Nanobody variants against a SIMPL domain-containing protein

The target is a SIMPL domain-containing protein from Bacillales: MFNPNAHQLSCNSFRVITVTGNGKVAVQPSYVELQLEVITEGKDVSKAQQENANIMNRVIQSILSLNIPRENIQTAAYNIVPNYDYIEGKQVFRGYEVTNALTVKVKDTSQVGTVIDTAVKNGANRVSGLQFKIENGEFYYQQALSIALHDAQMKAKTIAETMRLPMLPQPIEIVEESNAGPVLYKTVAMAEQNISTPIEQGQITISATLRVKFQY

The starting nanobody, numbered sequentially along its chain, is: QVQLVETGGGLVQPGGSLRLSCTASGFLDGFSSYNWVRQAPGKGLEWLSGIELLLDRTYYADSVKGRFTISRDNAKNTLYLQMNSLQPDDTAVYFCAKDSRGITVGRGLSGLDIWGQGTQVTVSS

This is the structural model for those sequences.
Amino acid sequence: MFNPNAHQLSCNSFRVITVTGNGKVAVQPSYVELQLEVITEGKDVSKAQQENANIMNRVIQSILSLNIPRENIQTAAYNIVPNYDYIEGKQVFRGYEVTNALTVKVKDTSQVGTVIDTAVKNGANRVSGLQFKIENGEFYYQQALSIALHDAQMKAKTIAETMRLPMLPQPIEIVEESNAGPVLYKTVAMAEQNISTPIEQGQITISATLRVKFQY
Amino acid sequence: QVQLVETGGGLVQPGGSLRLSCTASGFLDGFSSYNWVRQAPGKGLEWLSGIELLLDRTYYADSVKGRFTISRDNAKNTLYLQMNSLQPDDTAVYFCAKDSRGITVGRGLSGLDIWGQGTQVTVSS
Repeated sequence: MFNPNAHQLSCNSFRVITVTGNGKVAVQPSYVELQLEVITEGKDVSKAQQENANIMNRVIQSILSLNIPRENIQTAAYNIVPNYDYIEGKQVFRGYEVTNALTVKVKDTSQVGTVIDTAVKNGANRVSGLQFKIENGEFYYQQALSIALHDAQMKAKTIAETMRLPMLPQPIEIVEESNAGPVLYKTVAMAEQNISTPIEQGQITISATLRVKFQY
Repeated sequence: QVQLVETGGGLVQPGGSLRLSCTASGFLDGFSSYNWVRQAPGKGLEWLSGIELLLDRTYYADSVKGRFTISRDNAKNTLYLQMNSLQPDDTAVYFCAKDSRGITVGRGLSGLDIWGQGTQVTVSS
């Protein structure tokens, strides 16, 4: 190596400590979102559709009577498909299946069992898409980012002190390790612990990860 | 990937009783429903009974209400169908089935996408 001056002068600016900082925030769910479905069957598709509409109207009215705002009730799907039995290797037409689905947002998470019971009593026969959610997830993600940066700073401080550096290293690059943005963990310990009281046992963890370079 | 295995089928005399078992390969899913369905010779599928585990509710087809009872034992990952007052037209293959993506509540075959292999029940003198 006979060009010692050129590369040595450049390398001083790249003494770095690279660490990963992690931040987590645990938040109680602020609402539940679910689908309530009415499914009717019959060989006469028009009769199955009329029965479906009648039942769905009863379901909607029953949910409104629980003081759920109409804006929190939205049509999710309406499908008609043929069904078949297979008898002795032959496909035999069974009838049409009419599926009508609502998405319902329940702001009082303790009420979700009552909503399901009421809907089923009035003719709903499938529940799907049950998710515990939080409002303002971006706010909590910003808190997780703050915690992640502090975690990275503490790691860099520990490394710098062990190296006996005269000053705390300064961050020169911060990379948010996320295509993810706010990460909502949908259901945590509730399915494992107490199914009869699912609302009070669950928390949503929002996590952020930063990769930070510090110059020393 | 849950697997369901039915046991307890066999030959029984008219008026007799039989208990079927359905054992899951893992824990019973609290956000699901488990169902009993039968297929008599030369017939289509007939939904019989279901249990949804979120609210612990049971449901029965009119044809078996009062004669059949669905129950569960979470410690054994097992569902049961107690069948009483059996008649020759109860002869069928009995299946255990699960809705893997939602909770089927009340009657119906919709959404049942995980099925056992079935167990034969024959009612004859």

Every structure and binding outcome here is computed, and none is measured.

1. Which is predicted to bind more strongly, p.Ile103Leu or its parent, the starting design? The parent is, so the swap is dropped. Ile103, in the binder's CDR3, makes a backbone-to-backbone hydrogen bond with Val127 on a target strand, whereas the leucine variant cannot be placed reliably on the target. Leucine offers the same backbone groups, so the difference probably lies in side-chain shape. Isoleucine branches at its beta carbon, which favors the extended backbone needed for pairing with a strand.

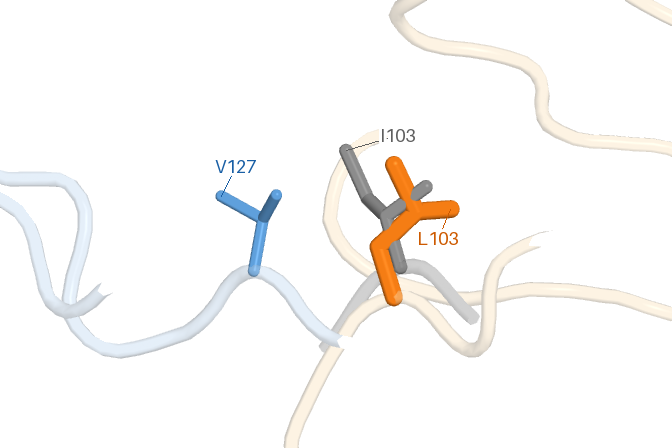
The p.Ile103Leu swap is shown beside target Val127, with the old side chain in gray, the new one in orange and the target residue in blue. Throughout, dashed lines are the polar contacts of just the one model drawn; the text follows the consensus of the predictions, so the two can differ.

2. Is p.Val105Ala favorable or unfavorable for predicted binding? Unfavorable, and the parent stays. Val105 in CDR3 rests against target Val120 and Asn125, and its backbone hydrogen-bonds to that of Asn125. With alanine, no dependable model of the complex emerges. Shortening the side chain probably removes nonpolar contact with Val120 and loosens the backbone pairing beside it.

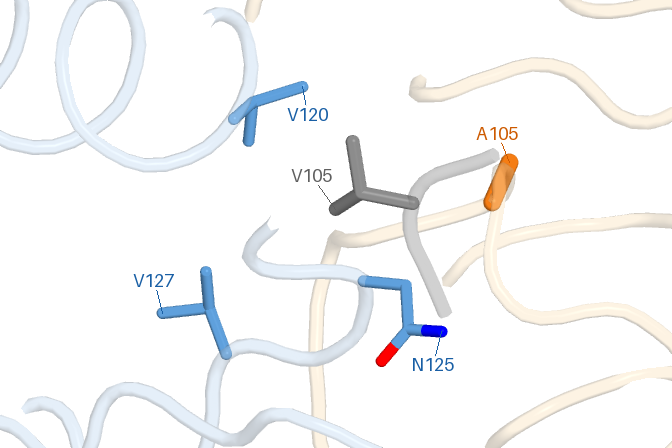
The p.Val105Ala variant is laid onto the parent's pose, with target Val120, Asn125 and Val127.

3. If only swaps that improve predicted binding are kept, does p.Arg101Asn qualify? It qualifies; computed binding goes up, and the variant becomes the parent. Arg101 in CDR3 only grazes target Arg126 and Ser128, and asparagine brushes these and Gly129. Such faint contacts do not explain the gain. One possibility is that a neutral side chain relieves repulsion from the positively charged Arg126.

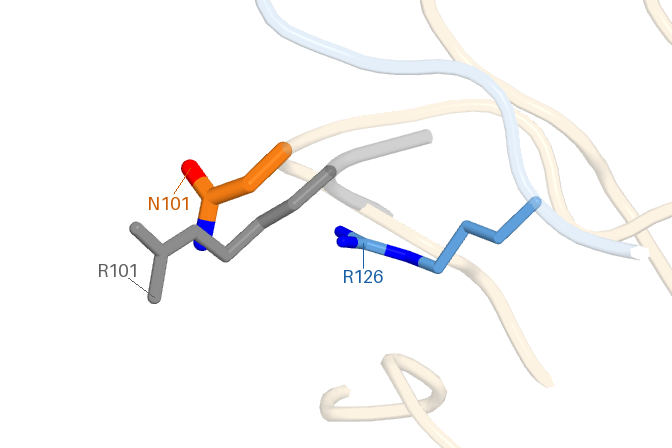
The p.Arg101Asn swap is shown with target Arg126.

4. Is p.Val105Ile a predicted upgrade over the parent? No, it is a sideways move, and the swap is not carried forward. Like valine, isoleucine at this CDR3 position lies against target Val120 and Asn125 and makes the backbone hydrogen bond with Asn125. Both residues are nonpolar and beta-branched, which may be why they serve about equally well in this parent.

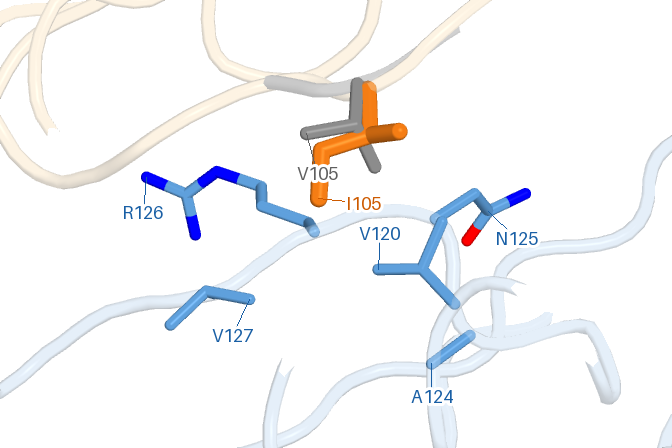
The p.Val105Ile swap is shown with target Val120, Ala124, Asn125, Arg126 and Val127.

5. Which is expected to hold the target more strongly, p.Gly102Tyr or the parent? The parent, by a wide margin, so glycine stays. Gly102 in CDR3 skims the target strand at Arg126, Val127 and Ser128, while the position of the tyrosine variant is left uncertain. There may be no room for an aromatic ring so near the strand, or the loop may need a backbone conformation that glycine adopts most easily.

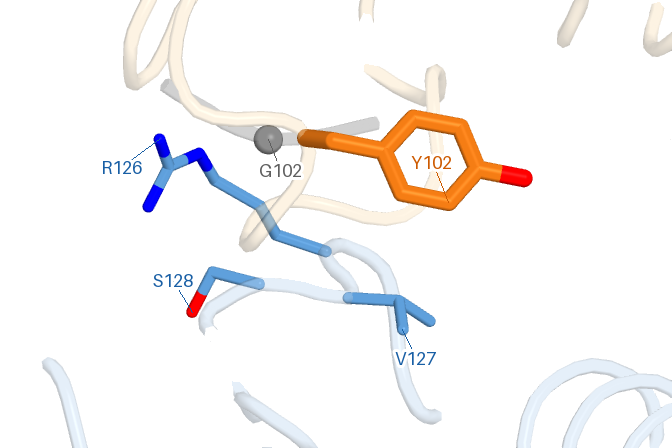
The p.Gly102Tyr variant is laid onto the parent's pose, with target Arg126, Val127 and Ser128.

6. Does p.Glu52Asp help or harm modelled binding? Neither; it looks neutral, and the parent is unchanged. Neither glutamate nor aspartate at this CDR2 position keeps a consistent contact with the target, so shortening the side chain while keeping its charge plausibly matters little. Elsewhere, the backbone of binder framework residue Leu45 picks up a hydrogen bond to target Asp85, without evident benefit.

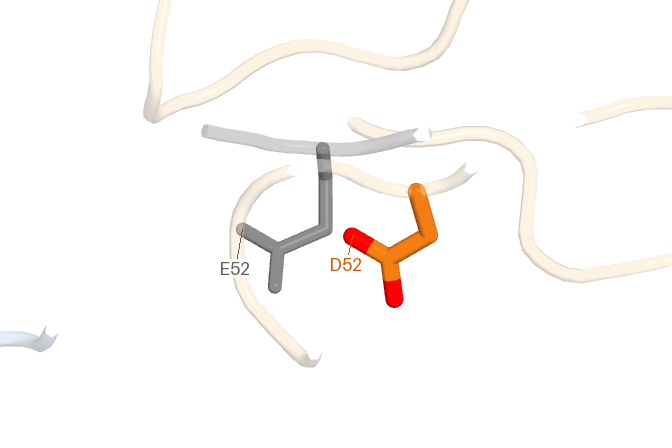
The p.Glu52Asp swap is shown with no target residue near enough to be drawn.

7. With a budget only for predicted improvements, does p.Asp99Gln make the cut? It does not; expected binding falls sharply. Asp99 in CDR3 forms a salt bridge with target Arg126, and the glutamine variant has no trustworthy placement. Glutamine can make hydrogen bonds, but it is longer and uncharged. Losing the attraction to arginine is the likeliest cause, and the parent keeps its aspartate.

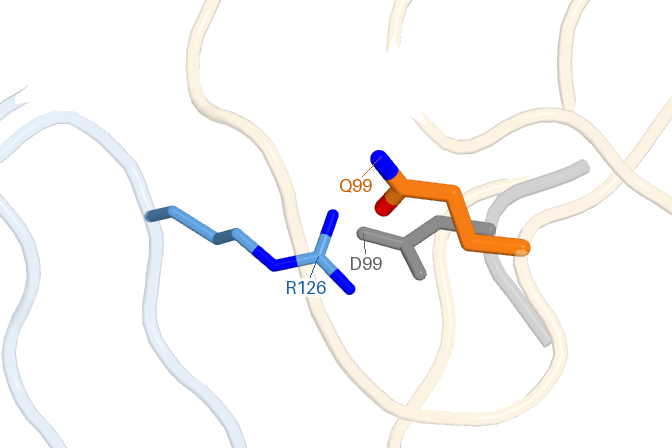
The p.Asp99Gln swap is shown with target Arg126.

8. Is p.Leu55Gly an upgrade in computed binding? No, it is a large downgrade and is set aside. In the parent, Leu55 of CDR2 lightly touches Gly113 and Ile116 on a target helix. With glycine, the binder's position cannot be predicted with confidence. Such light contact hardly accounts for so large a loss, though glycine both removes nonpolar bulk and may make the loop too flexible.

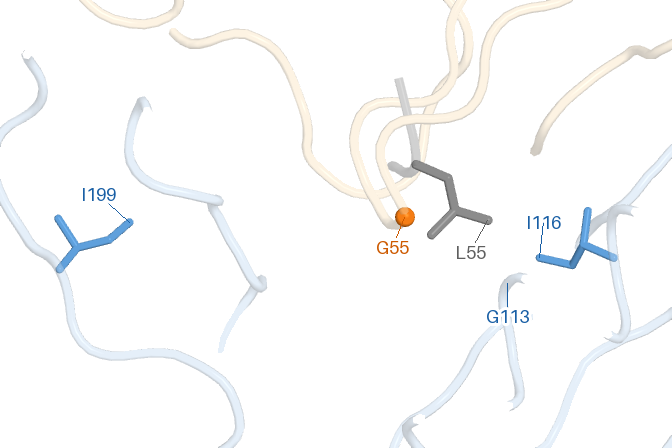
The p.Leu55Gly swap is shown with target Gly113, Ile116 and Ile199.

9. Between p.Leu109Glu and the parent, which is the stronger predicted binder? The parent, by far, and it is retained. Leu109 in CDR3 makes only glancing contact with target Arg94. A glutamate might seem a good partner for that arginine, yet the variant yields no reliable bound arrangement. The contacts leave this unexplained; perhaps leucine supports the fold of CDR3 in a spot where a charge is poorly tolerated.

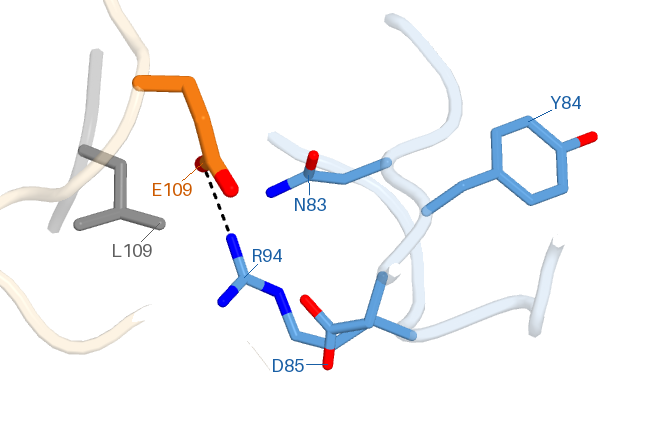
The p.Leu109Glu swap is shown with target Asn83, Tyr84, Asp85 and Arg94.

10. Is p.Ser110Leu predicted to be favorable or unfavorable? Unfavorable, so serine remains. In the parent, Ser110 of CDR3 brushes target Ile39, Glu97 and Arg126, and leucine keeps only the faint contacts with Ile39 and Glu97. Serine hydrogen-bonds to Glu97 in the starting design, which a leucine side chain cannot do. This suggests that a small polar residue suits these partly charged surroundings better than a bulky nonpolar one.

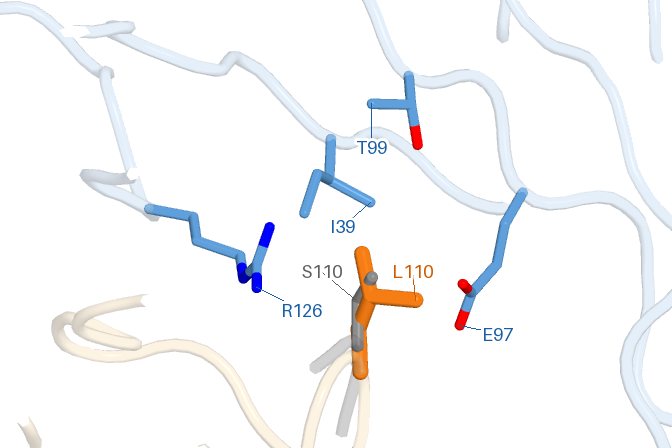
The p.Ser110Leu swap is shown with target Ile39, Glu97, Thr99 and Arg126.

11. If a swap must raise predicted binding to earn a place, does p.Gly111Glu qualify? It does; modelled binding rises, and this variant is the new parent. Gly111 in CDR3 scarcely reaches target Arg126, whereas glutamate lies against it and forms a salt bridge. Giving the arginine another acidic partner alongside binder Asp99 probably explains the gain. The binder also shifts, bringing its CDR1 residue Phe31 against target Val127 and Ser128, which may contribute.

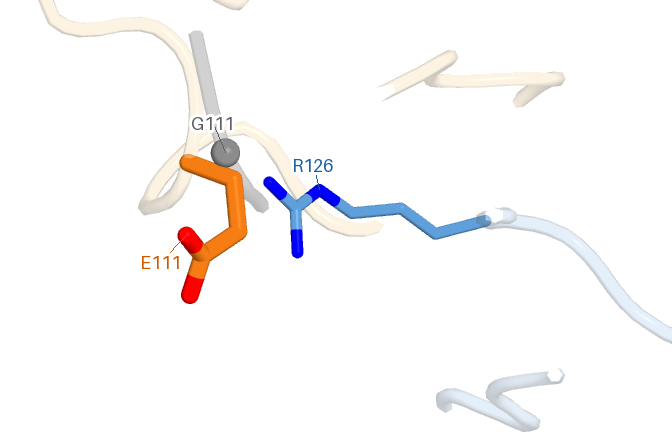
The p.Gly111Glu swap is shown with target Arg126.

12. Is p.Val105Ile a predicted upgrade over the parent that now carries Glu111? Yes, it is an upgrade, and it is carried forward. Binder residue 105 keeps the same contacts with target Val120 and Asn125, including the backbone hydrogen bond, so these do not explain the result. The pose shifts again: binder Leu54 settles against target Leu130, while binder Phe31 loses its close contact with target Val127 and Ser128. The same swap is neutral in step 4, suggesting that the extra methyl group pays off in the setting that Glu111 creates.

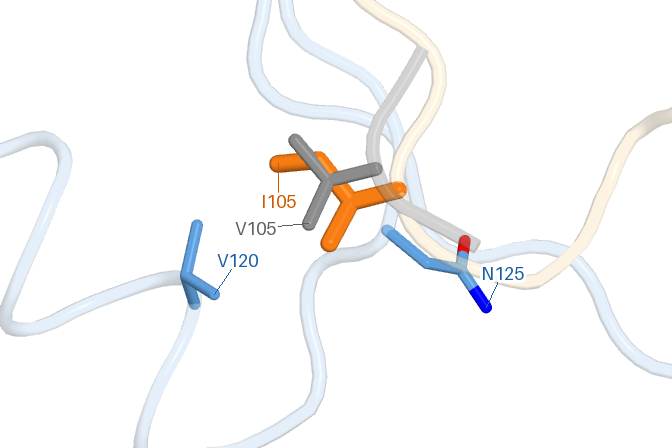
The p.Val105Ile swap is shown with target Val120 and Asn125.

13. Which is modelled as binding more strongly, p.Leu55Phe or the parent? Neither; they look equivalent, and leucine stays. Binder Leu55 now sits snugly against target Gly113 and Ile116, while phenylalanine meets Val112 and Ile116. The binder moves, its Phe31 regains target Val127 and Ser128, and its Arg57 leans against target Asp117, all with no net advantage. This patch appears to accept either large hydrophobic side chain.

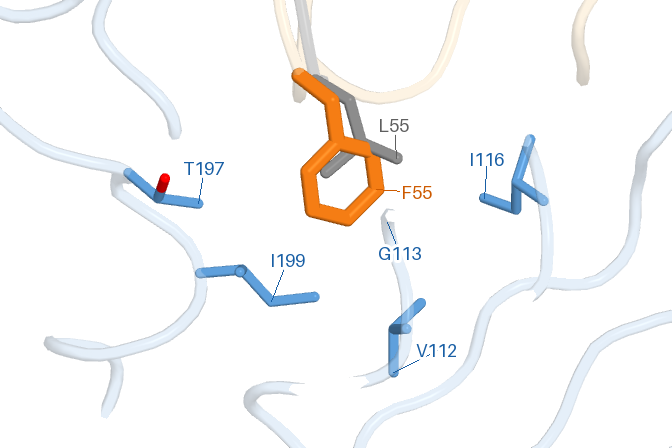
The p.Leu55Phe swap is shown with target Val112, Gly113, Ile116, Thr197 and Ile199.

14. Is p.Leu55Thr favorable or unfavorable for expected binding? Strongly unfavorable, and the parent stands. Binder Leu55 covers target Gly113 and Ile116, but the threonine variant cannot be positioned with any assurance. Threonine is shorter, beta-branched and partly polar. Together with the glycine and phenylalanine results, this points to a need for hydrophobic bulk that reaches Ile116.

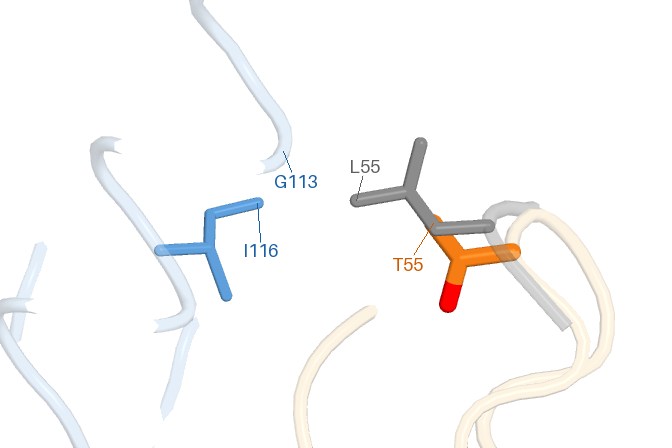
The p.Leu55Thr variant is laid onto the parent's pose, with target Gly113 and Ile116.

The best design of the series is p.Arg101Asn/p.Val105Ile/p.Gly111Glu. It is predicted to bind far better than the start, and its interface is modelled with moderate confidence. Its sequence is: QVQLVETGGGLVQPGGSLRLSCTASGFLDGFSSYNWVRQAPGKGLEWLSGIELLLDRTYYADSVKGRFTISRDNAKNTLYLQMNSLQPDDTAVYFCAKDSNGITIGRGLSELDIWGQGTQVTVSS

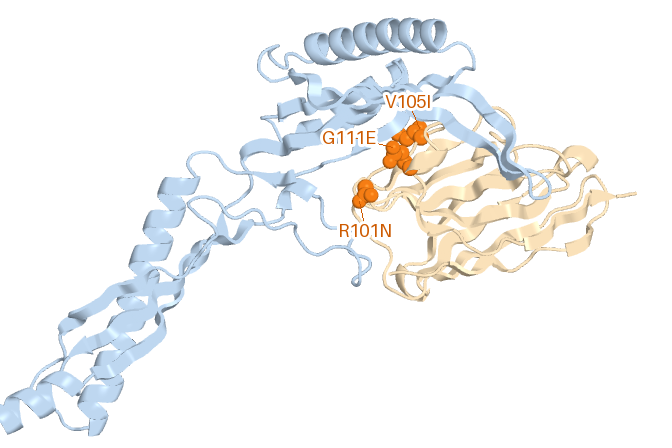
The final complex is shown with the target in pale blue, the binder in pale orange and the side chains that differ from the start as orange spheres.

The predictions favor a binder whose CDR3 pairs with the target strand around Asn125 to Val127 and offers acidic side chains to Arg126. Binder Asp99 and Glu111 both form salt bridges with that arginine, and Glu111 is favored despite lying near the like charge of target Glu97. Neutral Asn101 is preferred to arginine. Binder positions 103 and 105 supply the backbone pairing and do best with beta-branched nonpolar residues, with isoleucine ahead of valine at 105 once Glu111 is present.

Against the target helix, the predictions favor a large hydrophobic residue, leucine or phenylalanine, at binder position 55. The final model also has binder Arg57 in a salt bridge with target Asp117, and binder Phe31 and Leu54 against target Leu130, although no step varies these positions.

The changes to avoid in the binder, on these predictions, are replacing the acid at 99 with glutamine, putting a bulky residue in place of Gly102 or Ser110, giving up beta-branching at 103 or 105, making Leu109 acidic, and making position 55 small or polar.